The target is a type II toxin-antitoxin system HicB family antitoxin from Labrys, possibly just one domain of it: MTHYVALIAGQNGAYDVVFPDCPGCVAHGRTIDEAHRRASAELSRWLRDQDASHIIRPVARSQATLLANLDFADAVADGALMMSVGAGAMQDPAAHQPSMR

The starting binder is a nanobody, numbered sequentially along its chain: QVQLVESGGGLVQAGGSLRLSCAASGSNLRISVFGWYRQAPGKQRDFLAVILNNGRSFYADSVKGRFTISRDNAKNTAYLQMNSLKVEDTAVYYCAALVRGGGPTTYWGQGTQVTVSS

Structure prediction before any mutation:
């Protein structure tokens, strides 16, 4: 089971997700719940692309390890959410089809 | 510019307690987060704890339950309460703070020595 910590930031129906350990893996949603689901799907796609390009998957740092970097702690102080996101959550019907190809 | 000065270090017997302070001084201080770290001779600097401006705190597993970070925003000061100290806690303890302004900047203190004797 592959999990990476995500930062989720935003307000008012516009939430962005980044993965500090997976550069370029990003997601967007209108709610935190939607952003989280899409982040899981995007992480799965991102990891498959790494595997297909023969790039070793990054080490997944824990929340505590990431918070040792005060820039990430500052983001959380400013309202960002930090949560563990698993690759392979499949139940986002709105985004299901295009990412699979 | 912002300066951080740690105090409260010293010699303590194993099982004892110490309280470290980190006082920030400077103009236009807006301190987003404080952090505590330590470095033993020949080792890399270890993260211990961080406290946000709203009082939320997070800890490294190695000190959870024994160390407590706190802050006094009126005094621009962070504290580290260290209980049940062990010889392996012997290190130089450093405070860091991220200060917001024209762009976020992290400042470090000079360090304070903590020595735990058995």
């Amino acid at each position: 089971m592959t999990h990476y910590v995500a930062l989720i930031a935003g307000q008012n129906g516009a939430y962005d997700v980044v993965f500090p350990d997976c550069p370029g893996c990003v997601a967007h949603g209108r709610t935190i719940d939607e952003a989280h689901r899409r982040a899981s799907a995007e992480l799965s796609r991102w990891l498959r692309d790494q595997d297909a390009s023969h790039i070793i998957r990054p080490v997944a740092r824990s929340q505590a390890t990431l918070l040792a970097n005060l820039d990430f702690a500052d983001a959380v102080a400013d309202g960002a959410l930090m949560m563990s996101v698993g690759a392979g959550a499949m139940q986002d019907p709105a985004a299901h089809q295009p990412s699979m190809r | 510019q912002v300066q951080l000065v740690e105090s409260g270090g010293g010699l303590v017997q194993a099982g004892g307690s110490l309280r470290l302070s980190c006082a920030a001084s400077g103009s236009n201080l807006r301190i987003s987060v404080f952090g505590w770290y330590r470095q033993a001779p020949g080792k890399q600097r270890d993260f211990l704890a961080v406290i946000l401006n709203n009082g939320r705190s997070f800890y490294a597993d190695s000190v959870k339950g024994r160390f407590t970070i706190s802050r006094d925003n009126a005094k621009n000061t962070a504290y580290l309460q260290m209980n049940s100290l062990k010889v392996e806690d012997t290190a130089v303890y450093y405070c860091a703070a991220l200060v917001r302004g024209g762009g976020p900047t992290t400042y470090w203190g000079q360090g304070t020595q903590v020595t735990v004797s058995s």

Every structure and binding outcome here is computed, not measured.

## Binder positions 52 and 100

Would ordering Leu52Phe + Arg100His give us a better predicted binder than our template, the starting design? No, a far worse one.

Binder Leu52, in CDR2, rests on the target's helical Ala73, Val76 and Ala77, while Arg100, in CDR3, forms salt bridges with target Asp74 and Asp78. The changed binder cannot be placed reliably. Phenylalanine may be too bulky for that patch, and histidine may lack the reach, but we cannot separate the two.

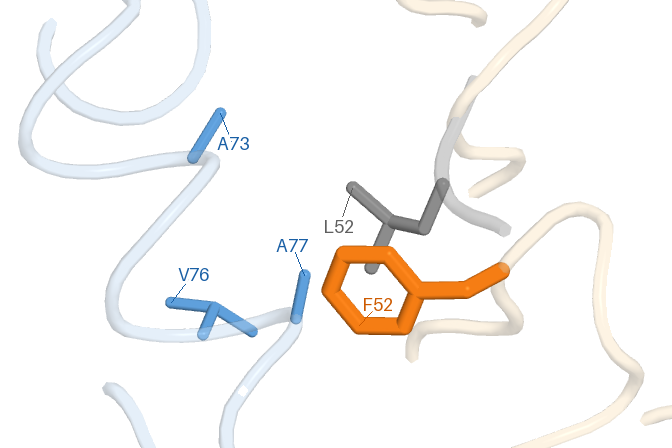
Leu52Phe beside target Ala73, Val76 and Ala77, with the old side chain gray, the new one orange and the target's residues blue. Dashes in these pictures mark polar contacts in a single prediction; some don't hold up in repeat predictions, and the text doesn't count them.

## Binder positions 32 and 100

With Ser32Thr + Arg100Lys, is the binder predicted to become less sticky toward the target? Yes, less sticky.

In CDR1, threonine keeps serine's hydrogen bond to target Asp74. Lysine keeps arginine's salt bridges but no longer packs against target Asp78, and binder Val33 trades target Leu70 for Asp74. Giving up that hydrophobic partner may matter, although the polar contacts survive.

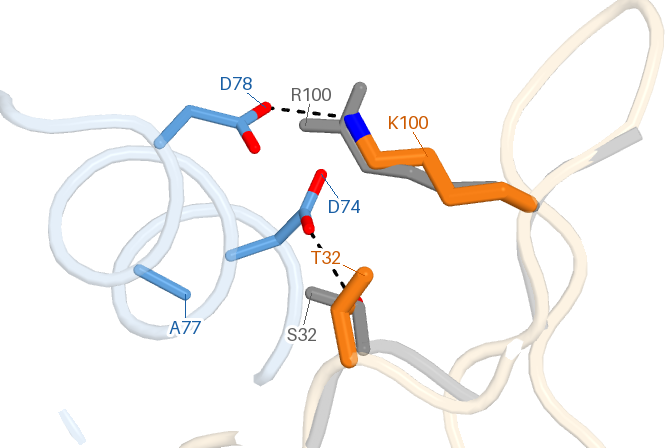
Arg100Lys and Ser32Thr with target Asp74, Ala77 and Asp78.

## Binder positions 56 and 106

True or false: Arg56Ser + Thr106Glu strengthens predicted binding. False; it gets weaker.

Binder Arg56, in CDR2, only grazes target Val76, and serine makes no lasting contact. In CDR3, Glu106 presses on target Leu70 more than threonine does, but brings a negative charge close to target Asp71. Repulsion is a plausible cost.

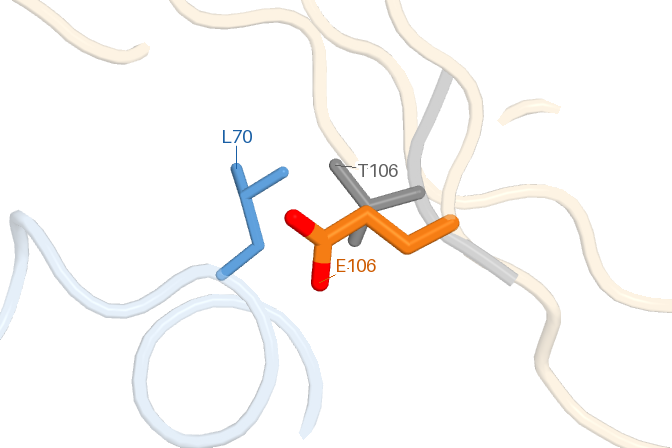
Thr106Glu next to target Leu70.

## Binder positions 57 and 101

Would Ser57Ala + Gly101Gln be expected to give us a better binder than we have now? Yes, a better one, and it becomes the template.

Neither position, in CDR2 and CDR3 respectively, holds a steady contact with the target before or after. Binder Arg100 even lets go of target Asp78 while keeping Asp74. The contacts do not explain the gain, but they suggest that the Asp78 salt bridge is dispensable.

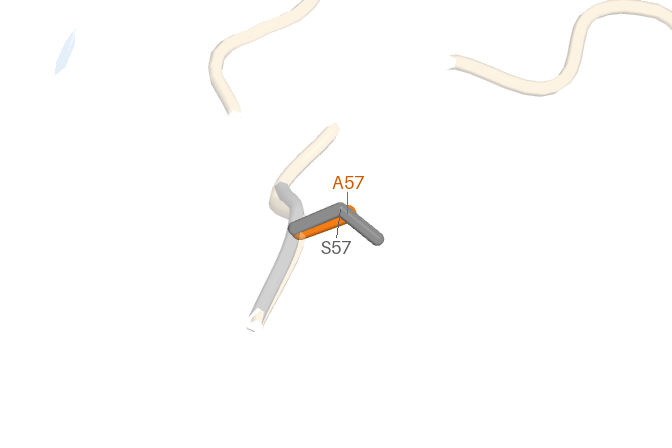
Ser57Ala, with no target residue close enough to be drawn.

## Binder positions 50 and 59

Does Val50Leu + Tyr59Lys make the modelled binder less sticky? Yes, much less sticky.

In the template's CDR2, Val50 lightly touches target Leu67, Leu70 and Ala73, and Tyr59 brushes target Ala64. No dependable complex emerges after the changes. Val50 may sit in a space too tight for leucine, though replacing an aromatic ring with a charge at 59 could also contribute.

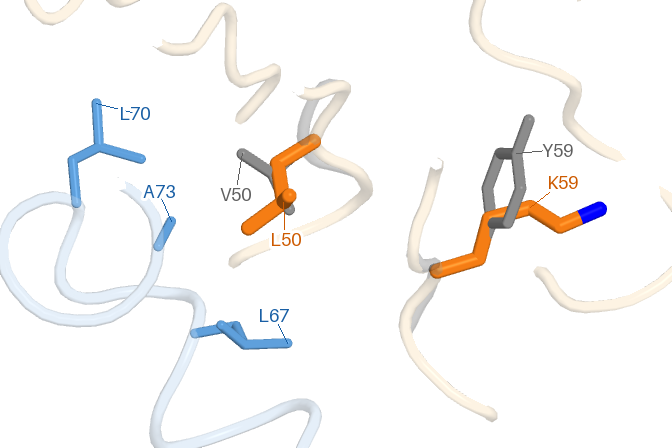
Val50Leu and Tyr59Lys, with target Leu67, Leu70 and Ala73.

## Binder positions 52 and 97

True or false: Leu52Ile + Ala97Gly improves computed binding. False; binding weakens.

Ile52 still covers target Val76 and Ala77 but loses Ala73. Binder Val33 again swaps target Leu70 for Asp74, while framework Tyr37 and Phe47 add packing on target Ala68 and Leu67, respectively. CDR3 position 97 skims Leu70 either way. Isoleucine branches nearer the backbone and may fit less well, or glycine may loosen the loop.

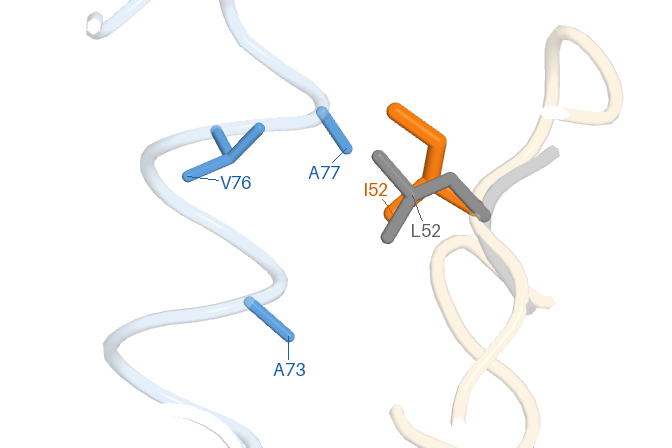
Leu52Ile against target Ala73, Val76 and Ala77.

## Binder positions 52 and 104

Should we expect a better binder if we order Leu52Tyr + Pro104Phe? No, a much worse one.

The template's Leu52 fits against target Ala73, Val76 and Ala77, and its CDR3 Pro104 just reaches target Asp74. This design has no convincing placement. A second aromatic at 52 strengthens the suspicion of crowding, but removing proline could also reshape CDR3.

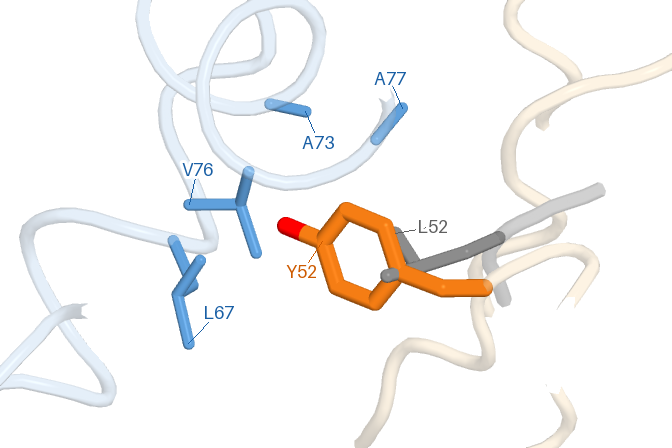
Leu52Tyr with target Leu67, Ala73, Val76 and Ala77.

## Binder positions 98 and 106

With Leu98Phe + Thr106Asn, does predicted stickiness fall? Yes, the binder is less sticky.

In CDR3, Leu98 lies against target Leu70 and Asp74, and phenylalanine extends this to Asp71. Asn106 settles against Leu70, and binder Arg100 regains its salt bridge to target Asp78. The added contacts do not account for the decline, so a larger footprint need not mean a better fit.

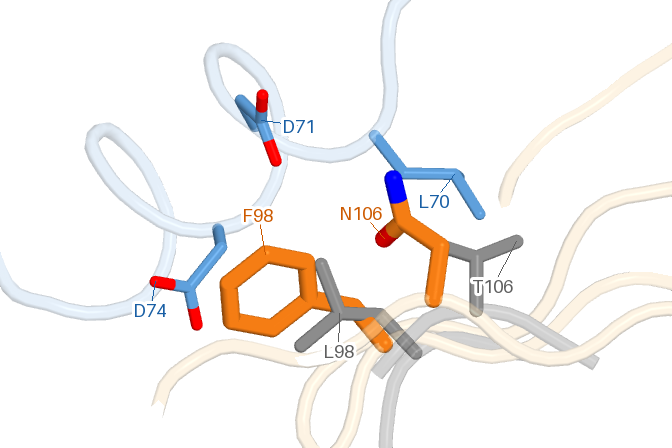
Leu98Phe and Thr106Asn with target Leu70, Asp71 and Asp74.

## Binder positions 50 and 58

True or false: Val50Met + Phe58Leu tightens modelled binding. False; it becomes far weaker.

In the template, the ring of CDR2 Phe58 lies on target Leu67, which Val50 also grazes. The changed binder finds no reliable position. Methionine may overfill the space at 50, and leucine may cover Leu67 less well than a ring. Staying hydrophobic is apparently not enough.

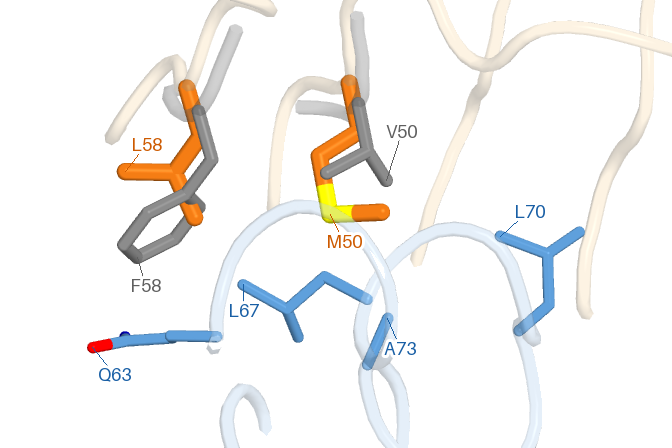
Val50Met and Phe58Leu with target Gln63, Leu67, Leu70 and Ala73.

## Binder positions 33 and 52

Would Val33Met + Leu52Ile give us a better predicted binder? No, a far worse one.

The template's Val33, in CDR1, nestles against target Leu70 and Ala73, and Leu52 shares Ala73. With these changes, the docking is uncertain. Ile52 did allow a defined complex alongside Gly97, so the long methionine is a reasonable suspect, though it is not tested alone.

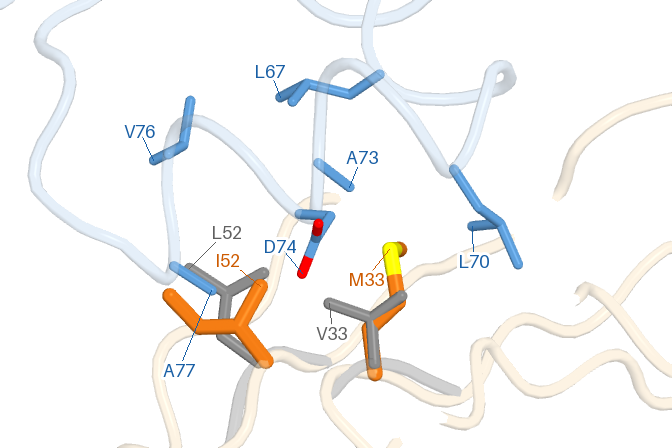
Val33Met and Leu52Ile laid onto the template's pose, with target Leu67, Leu70, Ala73, Asp74, Val76 and Ala77.

## Binder positions 33 and 59

Is the binder expected to lose stickiness with Val33Tyr + Tyr59Trp? Yes, a great deal.

Both side chains grow, one where binder Val33 meets target Leu70 and Ala73, the other at the light contact with target Ala64. No trustworthy arrangement results. As with methionine, position 33 may lack room for more than a compact side chain, although tryptophan could share the blame.

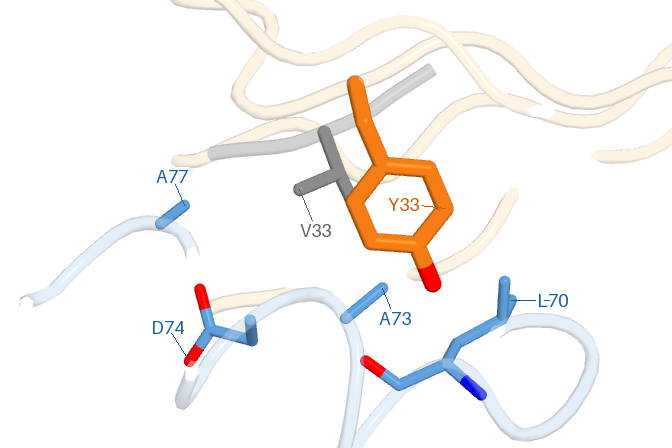
Val33Tyr with target Leu70, Ala73, Asp74 and Ala77.

## Binder positions 97 and 100

True or false: Ala97Leu + Arg100Asn strengthens predicted binding. False; it weakens sharply.

In the template, Ala97 is only just in touch with target Leu70, and Arg100 pairs with target Asp74. The new design cannot be positioned with any certainty. Asparagine may be too short to engage Asp74, and leucine may disturb the base of CDR3.

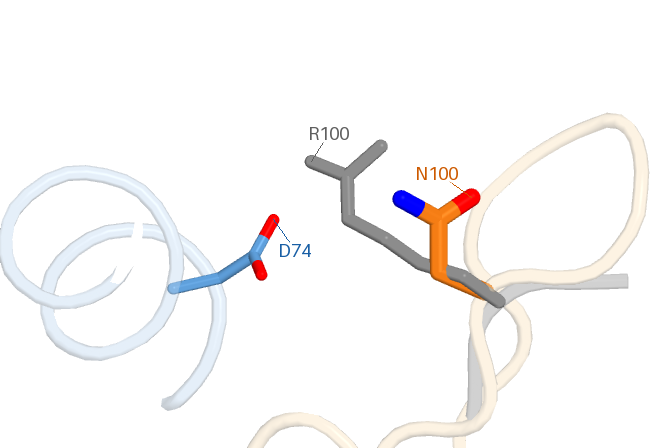
Arg100Asn laid onto the template's pose, near target Asp74.

## Binder positions 54 and 99

Would ordering Asn54Asp + Val99Ile give us a better computed binder? Yes, a better one, and we carry both changes into the template.

Neither CDR2 position 54 nor CDR3 position 99 keeps in contact with the target, with the old side chain or the new. An effect on loop shape is conceivable, but the contacts offer no explanation, and neither change can claim the gain alone.

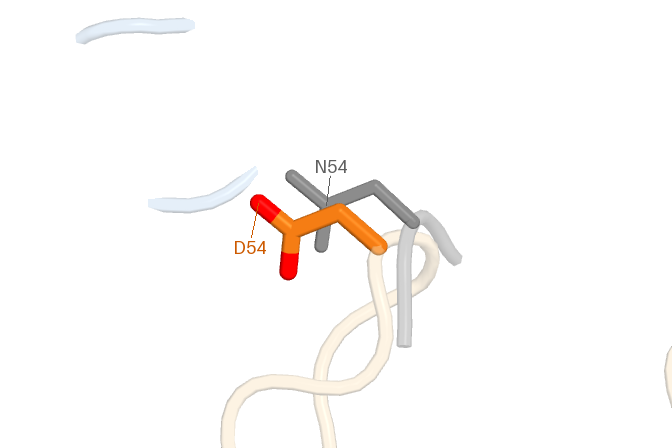
Asn54Asp, with no target residue near enough to be drawn.

## Binder positions 32 and 52

With Ser32Arg + Leu52Lys, does the modelled binder become less sticky? Yes, far less.

Both new side chains form salt bridges with target Asp74 and Asp78, but the binder shifts. Position 52 gives up target Ala73 and Val76, binder Val33 loses Ala73, and framework Phe47 leaves target Ala68. Framework Tyr37 moves its hydrogen bond from the backbone of target Ala68 to that of Leu67. The new charge pairs seem a poor exchange for the original hydrophobic fit.

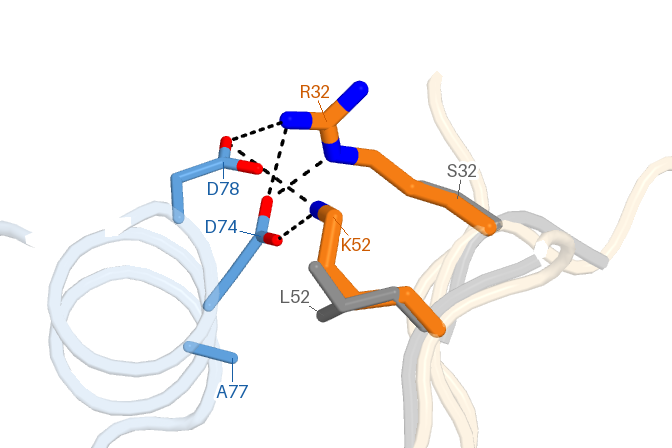
Leu52Lys and Ser32Arg, with the old binder laid onto the new pose, beside target Asp74, Ala77 and Asp78.

## Binder positions 53 and 56

True or false: Asn53Arg + Arg56Lys improves predicted binding. False; binding gets weaker.

At the edge of the interface, CDR2 residues Asn53 and Arg56 brush target Ala77 and Val76, respectively. Neither replacement holds on to the target. Those faint contacts may have some value, and the added positive charge finds no acidic partner.

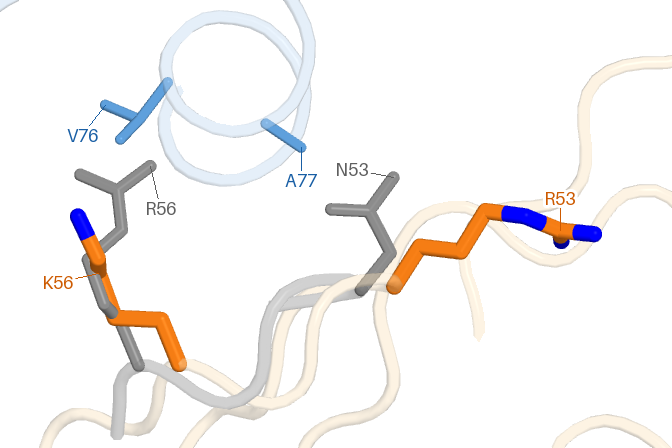
Arg56Lys and Asn53Arg with target Val76 and Ala77.

## Binder positions 58 and 100

Would Phe58Tyr + Arg100Tyr be expected to give us a better binder? No, a roughly equivalent one, so the template stays.

Tyr58 keeps an aromatic ring on target Leu67. Tyr100 replaces the salt bridge to target Asp74 with a hydrogen bond and packing against the same residue. Position 100 may therefore manage without a charge if it reaches Asp74, although the two changes could be offsetting each other.

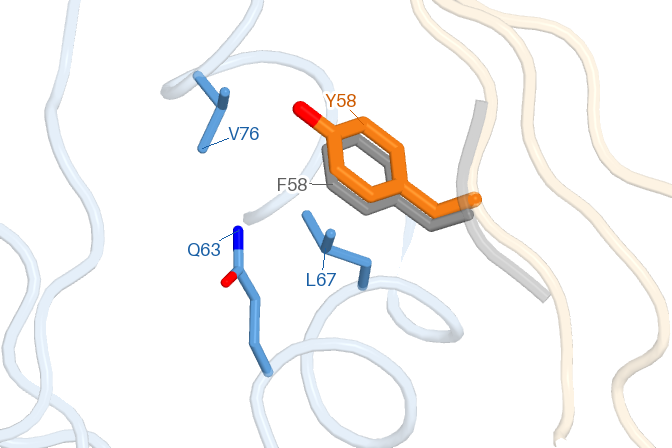
Phe58Tyr with target Gln63, Leu67 and Val76.

## Binder positions 50 and 98

Does Val50Leu + Leu98Asp leave the binder less sticky in the prediction? Yes, much less.

The template's Leu98 rests on target Leu70 and Asp74, and the changed design has no settled placement. Aspartate would remove that hydrophobic cover and put a negative charge near target Asp71 and Asp74. Leu50 also appears in an earlier heavy loss, however, so either change might suffice.

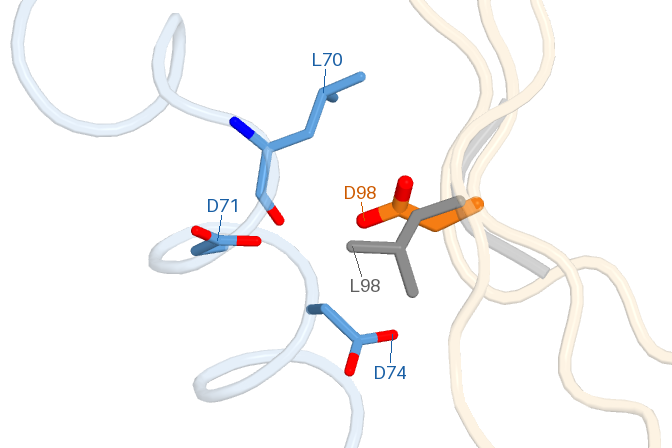
Leu98Asp with target Leu70, Asp71 and Asp74.

## Binder positions 32 and 96

True or false: Ser32Ile + Ala96Met strengthens computed binding. False; it becomes far weaker.

The template's Ser32 hydrogen-bonds to target Asp74, and Ala96, at the start of CDR3, grazes target Leu70. No credible complex forms after the changes. Isoleucine has no hydroxyl for that bond, and methionine may crowd a spot suited to alanine.

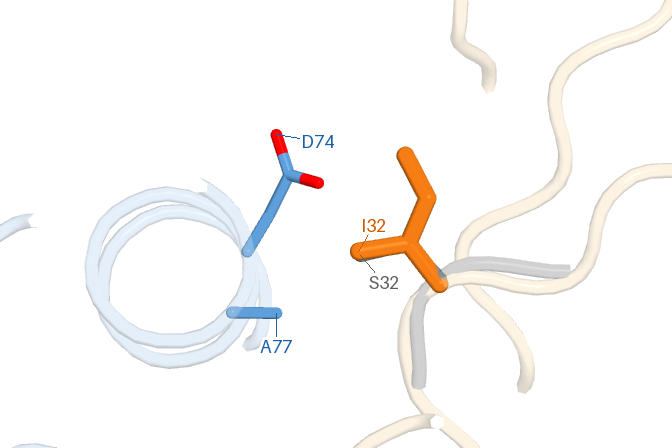
Ser32Ile laid onto the template's pose, with target Asp74 and Ala77.

## What this target wants

The best design carries Asn54Asp + Ser57Ala + Val99Ile + Gly101Gln: QVQLVESGGGLVQAGGSLRLSCAASGSNLRISVFGWYRQAPGKQRDFLAVILNDGRAFYADSVKGRFTISRDNAKNTAYLQMNSLKVEDTAVYYCAALIRQGGPTTYWGQGTQVTVSS

It is predicted to bind far better than the starting design, with moderate confidence in the modelled interface. None of its changes makes a steady target contact, so the source of the gain remains open.

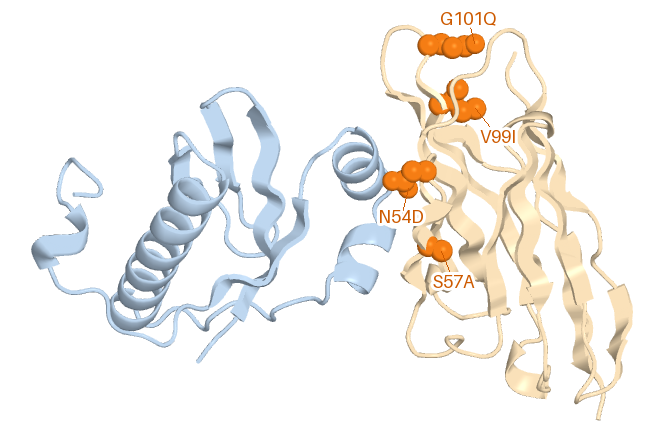
The whole final complex, with the target pale blue, the binder pale orange and the side chains that differ from the start as orange spheres.

The predictions favor a close hydrophobic fit against the target's helical surface from Leu67 to Ala77. On the binder, that means compact Val33 on target Leu70 and Ala73, Leu52 on Ala73, Val76 and Ala77, and Leu98 on Leu70 and Asp74. It also means an aromatic ring at 58, phenylalanine or probably tyrosine, on target Leu67. From the framework, Phe47 packs on target Ala68 and Tyr37 hydrogen-bonds to its backbone, though neither is varied here.

Target Asp74 is the main polar anchor. The predictions favor a small hydroxyl side chain, serine, at binder position 32, and a far-reaching partner at 100, arginine or possibly tyrosine. A salt bridge to target Asp78 appears optional.

Because every design pairs two changes, the cautions are inferences. The predictions argue against extra bulk at binder positions 33, 50, 52 and 96 to 98, against acidic side chains facing target Asp71 and Asp74, and against trading hydrophobic packing for salt bridges. They favor keeping the contacting residues and exploring the loop positions beside them.